# Substitutions in a minibinder against a clostridial cupin

The target was a cupin from Clostridia.

Target sequence: MEIKNVNDSIVFNDNTFTKRVLFAANDVLSFVLNMKRGHVLPVHKHENTSLVMIVLSGGGEIQINDEVEKLTKGSVVYAKGEDDFSIPSVTEDMTIYVTISPNPTNQLYSKEIG

Starting binder sequence: NKDEEEAEKLVKEIMEAAKNKDFSEEEFEQFAYKAFMKRFKDKLSLRKIGRLYLKFADRLLELFRANQ

This is the structural model for those sequences.
Amino acid sequence: MEIKNVNDSIVFNDNTFTKRVLFAANDVLSFVLNMKRGHVLPVHKHENTSLVMIVLSGGGEIQINDEVEKLTKGSVVYAKGEDDFSIPSVTEDMTIYVTISPNPTNQLYSKEIG
Amino acid sequence: NKDEEEAEKLVKEIMEAAKNKDFSEEEFEQFAYKAFMKRFKDKLSLRKIGRLYLKFADRLLELFRANQ
């Protein structure tokens, strides 16, 4: 059993978002993103995976393909790996828990950021 | 295509602007993506901007790494 607390991974950087990995195994990658107002997450894909995320605090906008929706605390998002995924706007300092299954790569996507 | 030609010019502008900045890779990626959004916001939907950016994203990162 592995247990962690997302509160230990809440850290903000002025220059870019932060990413803190919680679990990295072959069948799952989970991490916390912390984004200040004005930060963006560039568009990318997670081919052959499923992404589920939940907004723990703050808000912004998420884009999946052509669909743009507001994010608020408690927003839960599912995206297929073939979808274009981005966060083009953060309007209030935001913490997001993300799970990707399976892990896209064992090493490249488990990189800490910020 | 006209948008891709403009994006080629933008790539050069992004790399020139980044030359004198001490960016991490993540900072550079944010900078580049914001530059695409700014350039095309009045011409293309957010989806089209994202798809256009994706055509150049790997090259942008390769160019950035080569200049480190």
């Amino acid at each position: 059993m592995e247990i962690k607390n997302v509160n230990d991974s809440i850290v903000f950087n002025d220059n870019t978002f932060t990413k803190r990995v919680l679990f990295a195994a072959n069948d799952v990658l989970s991490f916390v993103l912390n984004m200040k107002r004005g930060h963006v997450l560039p568009v990318h894909k997670h081919e052959n995976t499923s992404l589920v995320m939940i907004v723990l605090s703050g808000g912004g906008e998420i884009q999946i393909n052509d669909e743009v929706e507001k994010l608020t605390k408690g927003s839960v998002v599912y995206a297929k790996g073939e979808d274009d995924f981005s966060i083009p706007s953060v309007t209030e300092d935001m913490t997001i828990y993300v799970t990707i299954s399976p892990n896209p790569t064992n090493q490249l996507y488990s990189k800490e950021i910020g | 295509n006209k948008d891709e030609e403009e994006a080629e010019k933008l790539v050069k502008e992004i790399m020139e602007a980044a030359k004198n900045k001490d960016f991490s890779e993540e900072e550079f990626e944010q900078f580049a993506y914001k530059a695409f959004m700014k350039r095309f916001k009045d011409k293309l939907s957010l989806r089209k901007i994202g798809r256009l950016y994706l055509k150049f994203a790997d090259r942008l990162l390769e160019l950035f790494r080569a200049n480190q």

All structures and binding effects described here were predicted by computation, and none was measured experimentally.

## The second helix and the loop after it

Carrying Glu27 to Pro in helix 2, Leu46 to Tyr in the following loop and Arg51 to Gln in helix 3, the binder was predicted to be impaired in binding relative to the starting design. Neither version had a reliable placement on the target, so contacts could not explain the difference. The starting design remained the reference, meaning the best design so far and the parent of the next mutant.

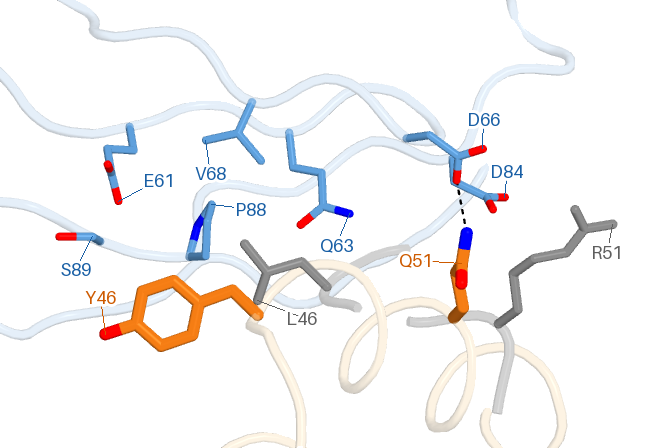
Leu46 to Tyr and Arg51 to Gln are shown near target Gln63, Asp66 and Val68, with old side chains gray, new ones orange and target residues blue. These views use one predicted model apiece and draw its polar contacts as dashes; the description keeps to bonds found in a majority of the models.

The Met37 to Leu mutant, modelled in complex with the target, was seemingly a stronger binder. It settled into a defined position, with Leu37 of helix 2 resting against target Pro88. Leucine is branched and less flexible than methionine, which may have suited the nonpolar proline ring. This mutant became the reference.

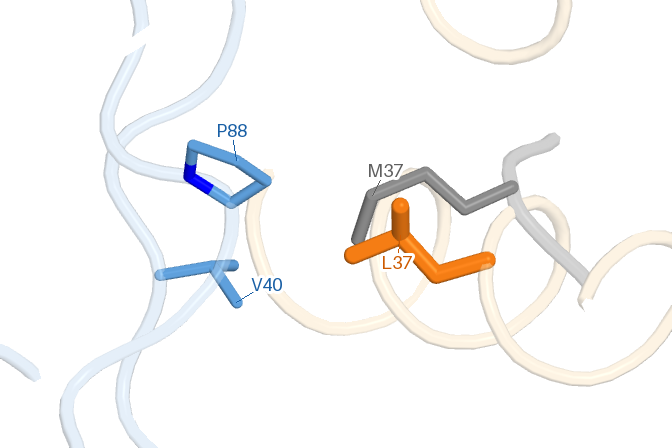
Met37 to Leu is shown with target Val40 and Pro88.

The mutant combining Glu26 to Gln, Glu27 to Asn, Leu46 to Val and Arg47 to Gln was predicted to bind the target worse. The salt bridges from binder Glu26 to target Lys111 and from binder Arg47 to target Asp66 disappeared, as did a hydrogen bond from binder Gln30 to the backbone of target Val40. Val46 kept the leucine's partners, while Asn27 and Gln47 gained hydrogen bonds to target Thr16 and Gln63, respectively. These apparently did not repay the losses, and the reference stood.

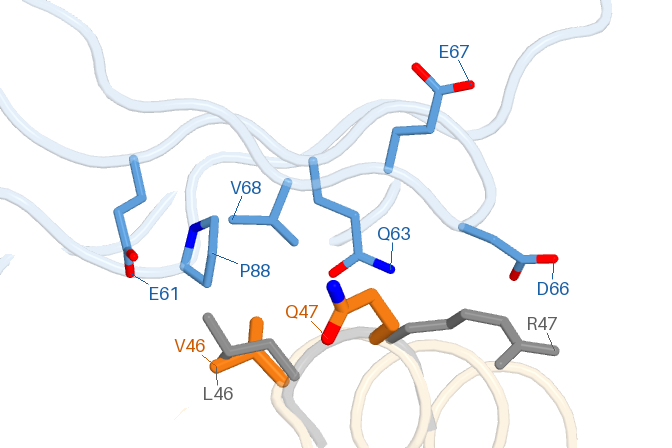
Arg47 to Gln and Leu46 to Val are shown with target Gln63, Asp66, Val68 and Pro88.

## The faces of the second and third helices

With Met15 to Ile, Gln30 to Ala and Gly50 to Pro, the binder showed improved predicted binding over the reference. Pro50 in helix 3 lay against target Val43, which glycine had only grazed, so its added nonpolar surface may have helped. Ala30 gave up the glutamine's hydrogen bonds to target Thr16 and Val40, and position 15 in helix 1 made no lasting contact. Elsewhere, binder Leu46 left target Pro88 and gained a backbone hydrogen bond to target Gln63, while binder Tyr33 exchanged its hydrogen bond to target Ser86 for packing. No substitution could be credited alone, and all three were carried forward.

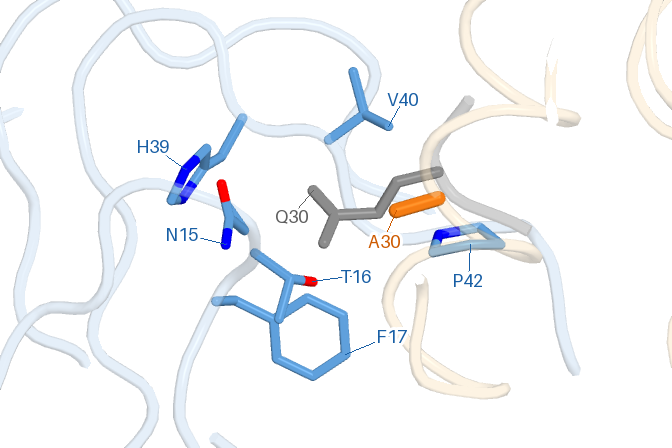
Gln30 to Ala is shown with target Thr16, Phe17, Val40 and Pro42.

The Leu37 to Ser and Leu46 to Arg mutant appeared, when modelled, to be a far weaker binder. The leucines had covered target Pro88 and Val68, respectively, and without them the binder had no dependable position. Polar side chains probably suited these nonpolar partners poorly. Neither was kept.

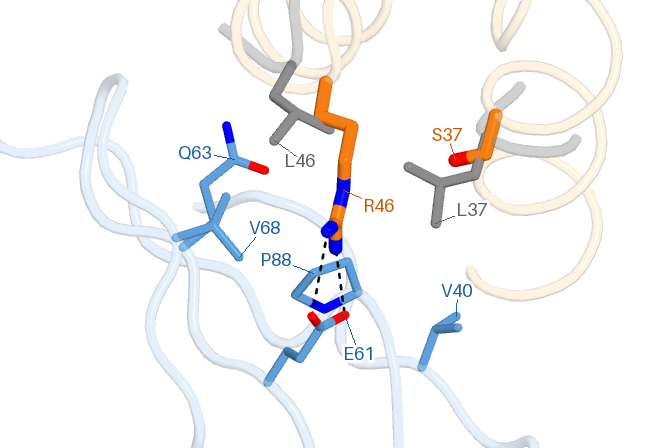
Leu46 to Arg and Leu37 to Ser are shown with target Val40, Gln63, Val68 and Pro88.

The mutant with Glu26 to Tyr, Ala30 to Ile, Tyr33 to Ile and Lys34 to Leu was predicted to bind far worse and was dropped. In the reference, Tyr33 spread across target Val40, Pro42, Val43 and Ser86, and Lys34 hydrogen bonded to the backbone of target Gly38. The mutant could not be placed reliably. Losing the broad aromatic ring was one plausible cause, but much of the helix 2 face had changed at once.

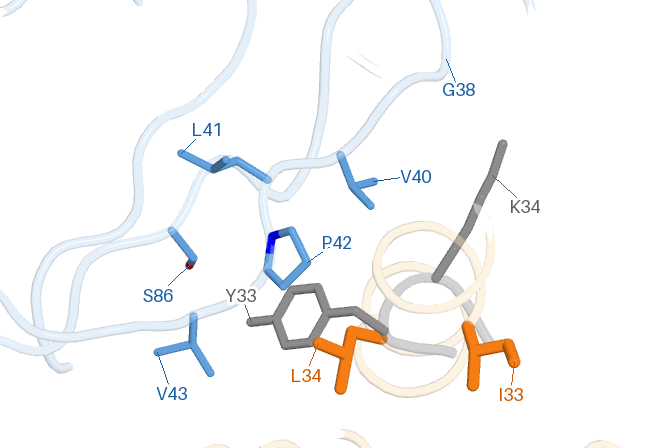
Tyr33 to Ile and Lys34 to Leu are laid onto the reference pose beside target Gly38, Val40, Pro42, Val43 and Ser86.

Carrying Glu26 to Arg, Glu27 to Ile, Glu29 to Asp and Leu54 to Asn, the binder was impaired in computed binding. Arg26 reached the backbone of target Leu108 but lost the salt bridge to target Lys111, and Ile27 lost the hydrogen bond to target Asn15. In helix 3, polar Asn54 only brushed target Val43, where leucine had packed. New packing, including Asp29 against target Pro42, apparently fell short, and the reference was unchanged.

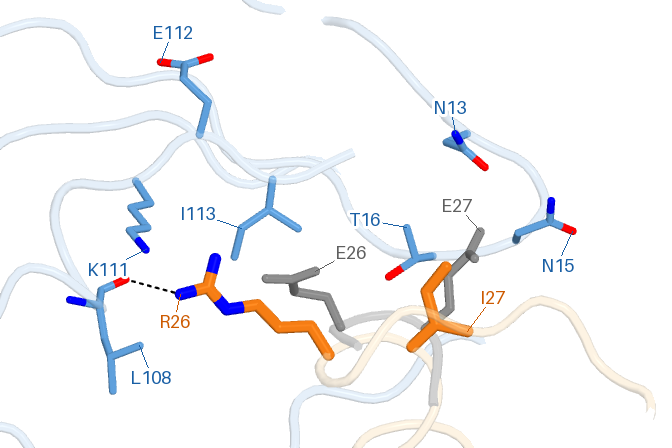
Glu26 to Arg and Glu27 to Ile are shown with target Asn15, Thr16, Leu108, Lys111 and Ile113.

The Arg47 to Asp, Arg51 to Trp and Leu54 to Ile mutant, modelled with the target, was seemingly a far weaker binder. Arg47 had formed a salt bridge with target Asp66, Arg51 had lain near target Asp84, and Leu54 had met target Val43. Removing positive charge and adding a carboxylate beside this acidic patch may explain why no clear binding mode remained. The mutant was discarded.

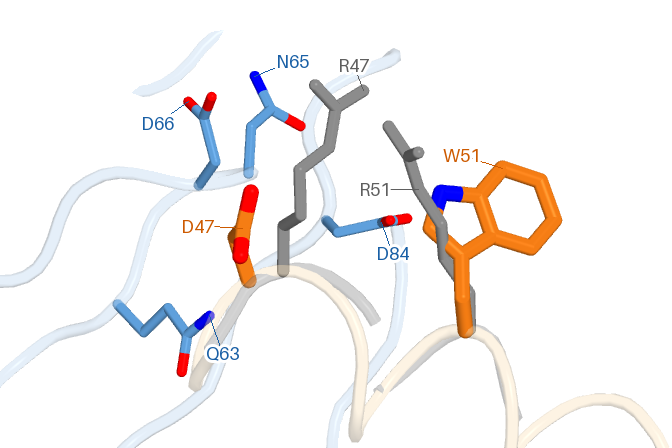
Arg47 to Asp and Arg51 to Trp are laid onto the reference pose beside target Gln63, Asp66 and Asp84.

The Glu27 to Leu, Ala30 to Ser and Pro50 to Gly mutant was expected to bind far worse and was not retained. It had no settled position, whereas Glu27 had hydrogen bonded to target Asn15 and Pro50 had leaned on target Val43. An earlier reference had docked with Gly50, so glycine alone was not an obvious explanation.

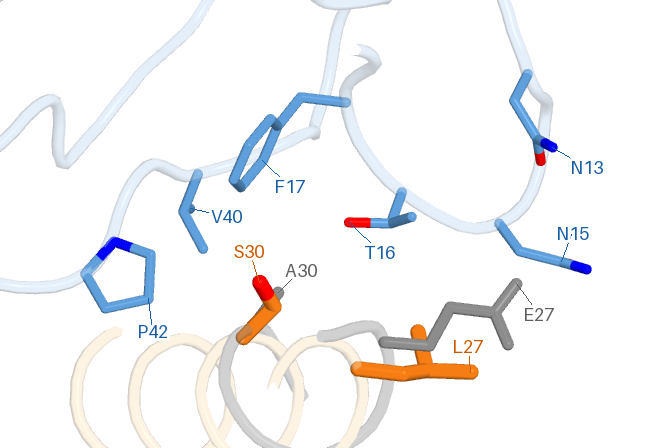
Ala30 to Ser and Glu27 to Leu are shown with target Asn15, Thr16, Val40 and Pro42.

With Tyr33 to Trp and Leu46 to His, the binder was greatly impaired in predicted binding, and the reference stayed. The arrangement that had put Tyr33 over target Val40, Pro42 and Val43, and Leu46 against target Val68, was no longer found with confidence. The larger indole might have crowded the tyrosine's site, although this mutant could not separate the two substitutions.

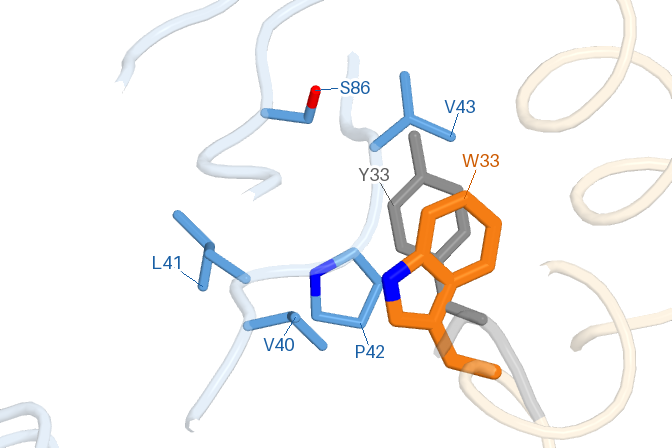
Tyr33 to Trp is shown with target Val40, Pro42, Val43 and Ser86.

The Val11 to Ser and Glu29 to Lys mutant seemed a stronger binder in the modelled complex. Position 11 in helix 1 had no persistent target contact, and Lys29 skimmed target Pro42 just as glutamate had. The contacts did not explain the gain. Both substitutions entered the reference.

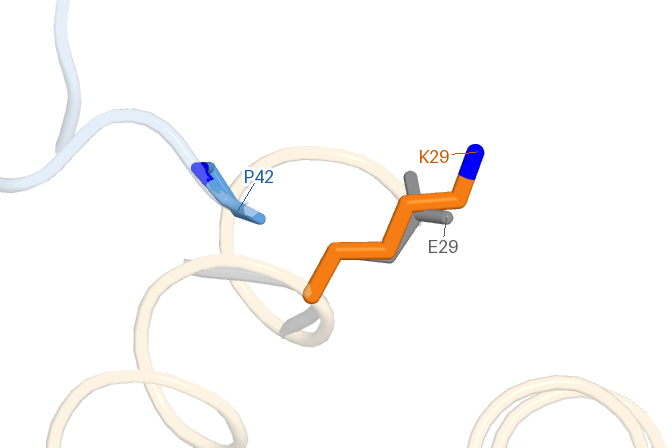
Glu29 to Lys is shown with target Pro42.

The Ala30 to Tyr, Leu37 to Tyr and Pro50 to His mutant was computed to bind far worse. Ala30 had sat lightly by target Val40 and Pro42, Leu37 against target Val40 and Pro88, and Pro50 against target Val43. Aromatic rings at these sites may have held the surfaces apart, since no convincing complex emerged. None was carried forward.

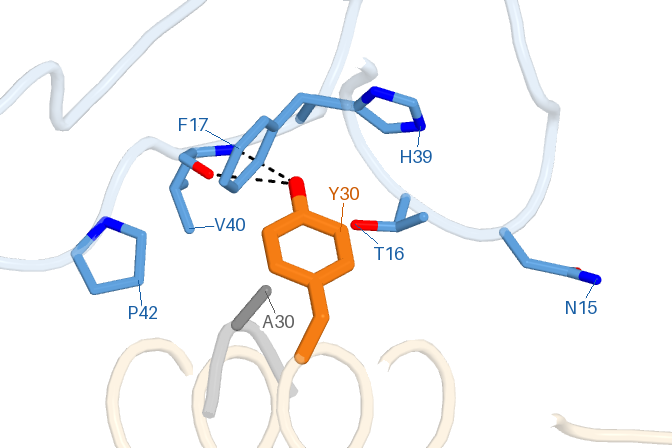
Ala30 to Tyr is shown with target Thr16, Phe17, Val40 and Pro42.

Carrying Lys34 to Gln, Arg47 to Lys, Arg51 to Ile and Tyr53 to Val, the binder was predicted to be severely impaired relative to the reference, which was kept. By this stage binder Arg51 supplied the salt bridge to target Asp66, with Arg47 packed alongside. Lys34 had contacted target Gly38 and Val40, and Tyr53 in helix 3 had met target Val43. Isoleucine cannot pair with a carboxylate and valine has less reach than tyrosine, either of which could have contributed to the mutant's uncertain placement.

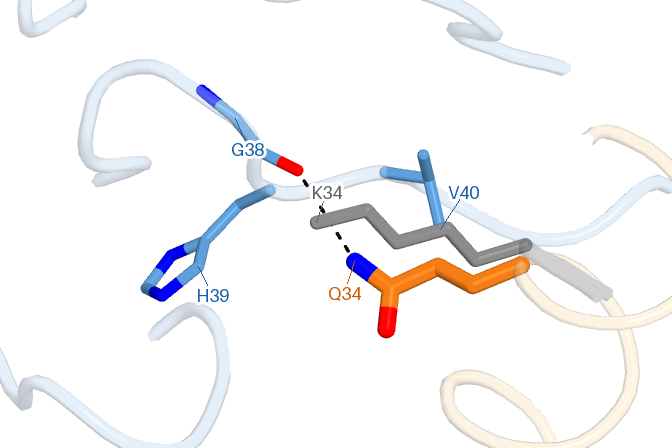
Lys34 to Gln is shown with target Gly38, His39 and Val40.

## Around target Phe17, Pro42 and Leu108

The Glu26 to Trp, Leu46 to His and Phe64 to Tyr mutant, modelled on the target, was seemingly a stronger binder and became the reference. Glu26 had by then packed only against target Ile113, whereas Trp26 also reached target Phe17, Pro42, His44, Leu108 and Tyr109. This largely aromatic and nonpolar patch plausibly suited an indole, though the substitution was not tested alone. Binder Glu25 and Lys29 gained packing on target Leu108 and Pro42, respectively, and position 64 stayed out of steady contact.

His46 preserved the leucine's backbone hydrogen bond to target Gln63 and its contact with target Val68. Its acceptance here made Trp33 the likelier cause of the earlier loss with Tyr33 to Trp and Leu46 to His.

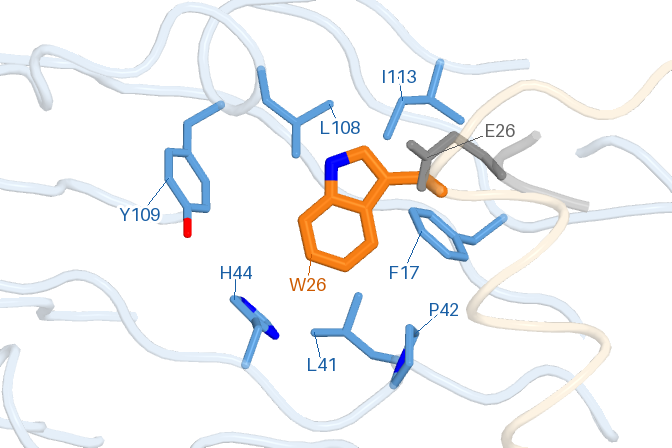
Glu26 to Trp is shown with target Phe17, Pro42, His44, Leu108, Tyr109 and Ile113.

The mutant with Ala30 to Leu, Tyr33 to Ser, Lys34 to Tyr and Pro50 to Ile was predicted to bind far worse and was set aside. It found no trustworthy orientation. Serine was probably too small to cover target Val40, Pro42 and Val43 as tyrosine had, while leucine added bulk where Ala30 already met target Pro42. The effects at positions 34 and 50 could not be separated from these.

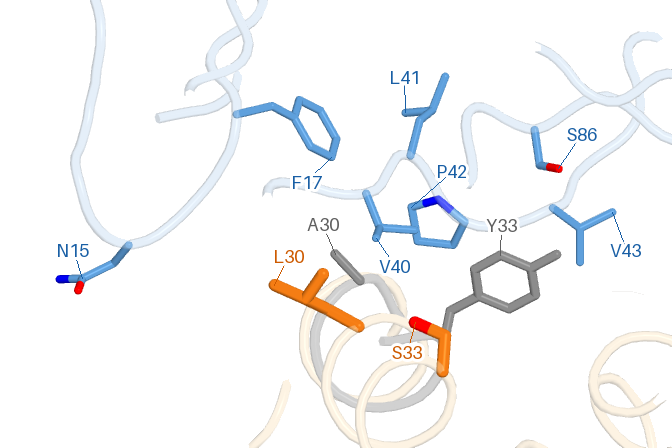
Tyr33 to Ser and Ala30 to Leu are shown with target Phe17, Val40, Pro42, Val43 and Ser86.

With Glu25 to Asp, Lys38 to Asp, Lys48 to Glu and Arg59 to Glu, the binder was improved in predicted binding. None of the new side chains in helices 2 and 3 touched the target consistently. Position 25 lost its contact with target Leu108, and binder Lys34 lost its hydrogen bond to target Gly38, so the contacts offered no explanation. The more negative overall charge may have mattered. All four substitutions were carried forward.

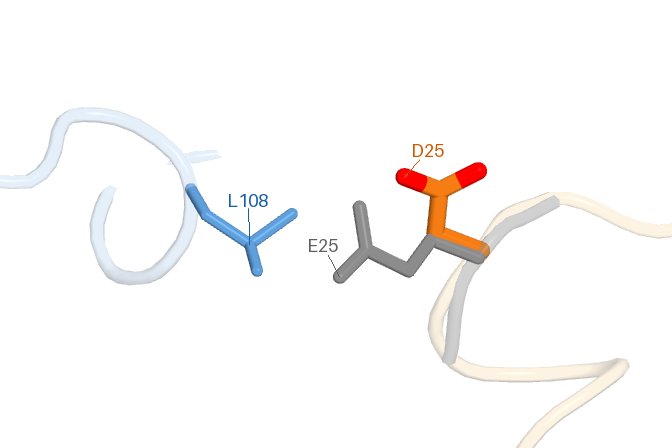
Glu25 to Asp is shown with target Leu108.

The Lys29 to Leu, Lys34 to Arg and Pro50 to Phe mutant was modelled as a far weaker binder. Phe50 lay against target Gln63, Asp84, Phe85 and Ser86 instead of Val43, Leu29 met target Leu108 instead of Pro42, and Arg34 hydrogen bonded to target Gly38. Meanwhile, binder Tyr33 lost target Val43, binder Trp26 lost target His44, and binder His46 lost its hydrogen bond to target Gln63. The bulky ring may have shifted the interface, making new contacts at the expense of better ones. The reference stood.

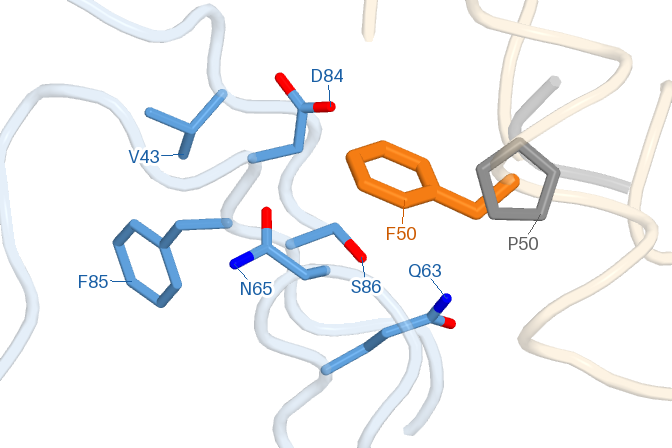
Pro50 to Phe is shown with target Val43, Gln63, Asp84, Phe85 and Ser86.

The Trp26 to Tyr mutant was predicted to bind the target worse. Tyrosine kept the contact with target Phe17 but lost those with target Pro42, His44, Tyr109 and Ile113. This isolated substitution suggested that spanning the patch took the larger surface of the indole. Trp26 was retained.

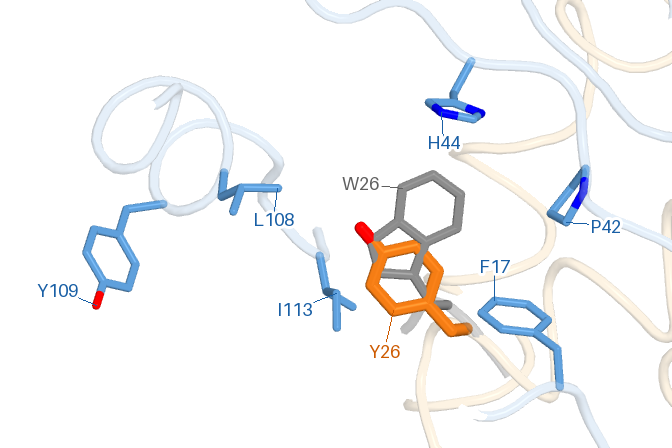
Trp26 to Tyr is shown with target Phe17, Pro42, His44, Tyr109 and Ile113.

## The whole interface

The best design was the reference that emerged from the substitutions at positions 25, 38, 48 and 59, with all earlier accepted changes included. It was predicted to bind far better than the starting design, through a confidently modelled interface.

Final binder sequence: NKDEEEAEKLSKEIIEAAKNKDFSDWEFKAFAYKAFLDRFKDKLSHREIPRLYLKFADELLELYRANQ

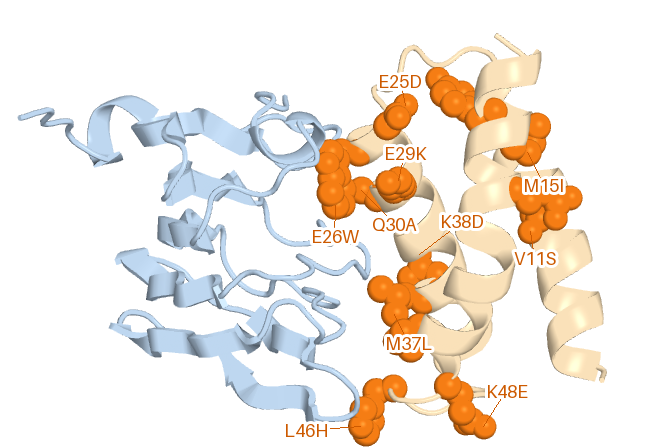
The final complex is shown with the target pale blue, the binder pale orange and side chains that differ from the start as orange spheres.

The predictions favored a largely nonpolar face on binder helix 2. Single substitutions supported tryptophan over tyrosine at 26, in the patch around target Phe17 and Tyr109, and leucine over methionine at 37, against target Val40 and Pro88. Combined substitutions pointed less directly to a small alanine at 30 and a tyrosine at 33 lying across target Val40, Pro42 and Val43. Binder Glu27, Lys29 and Lys34 bordered this face.

Beyond that helix, the favored binder gathered a compact Pro50, an aromatic Tyr53 and a nonpolar Leu54 around target Val43, and offered positively charged Arg47 and Arg51 to target Asp66. Position 46 accepted leucine or histidine, each packing against target Val68 with a backbone hydrogen bond to target Gln63.

The predictions disfavored mutants that put bulky side chains at binder positions 30 or 50, replaced Tyr33 or Leu37, or removed the arginines facing the acidic patch. Each of these warnings rested on several substitutions made together.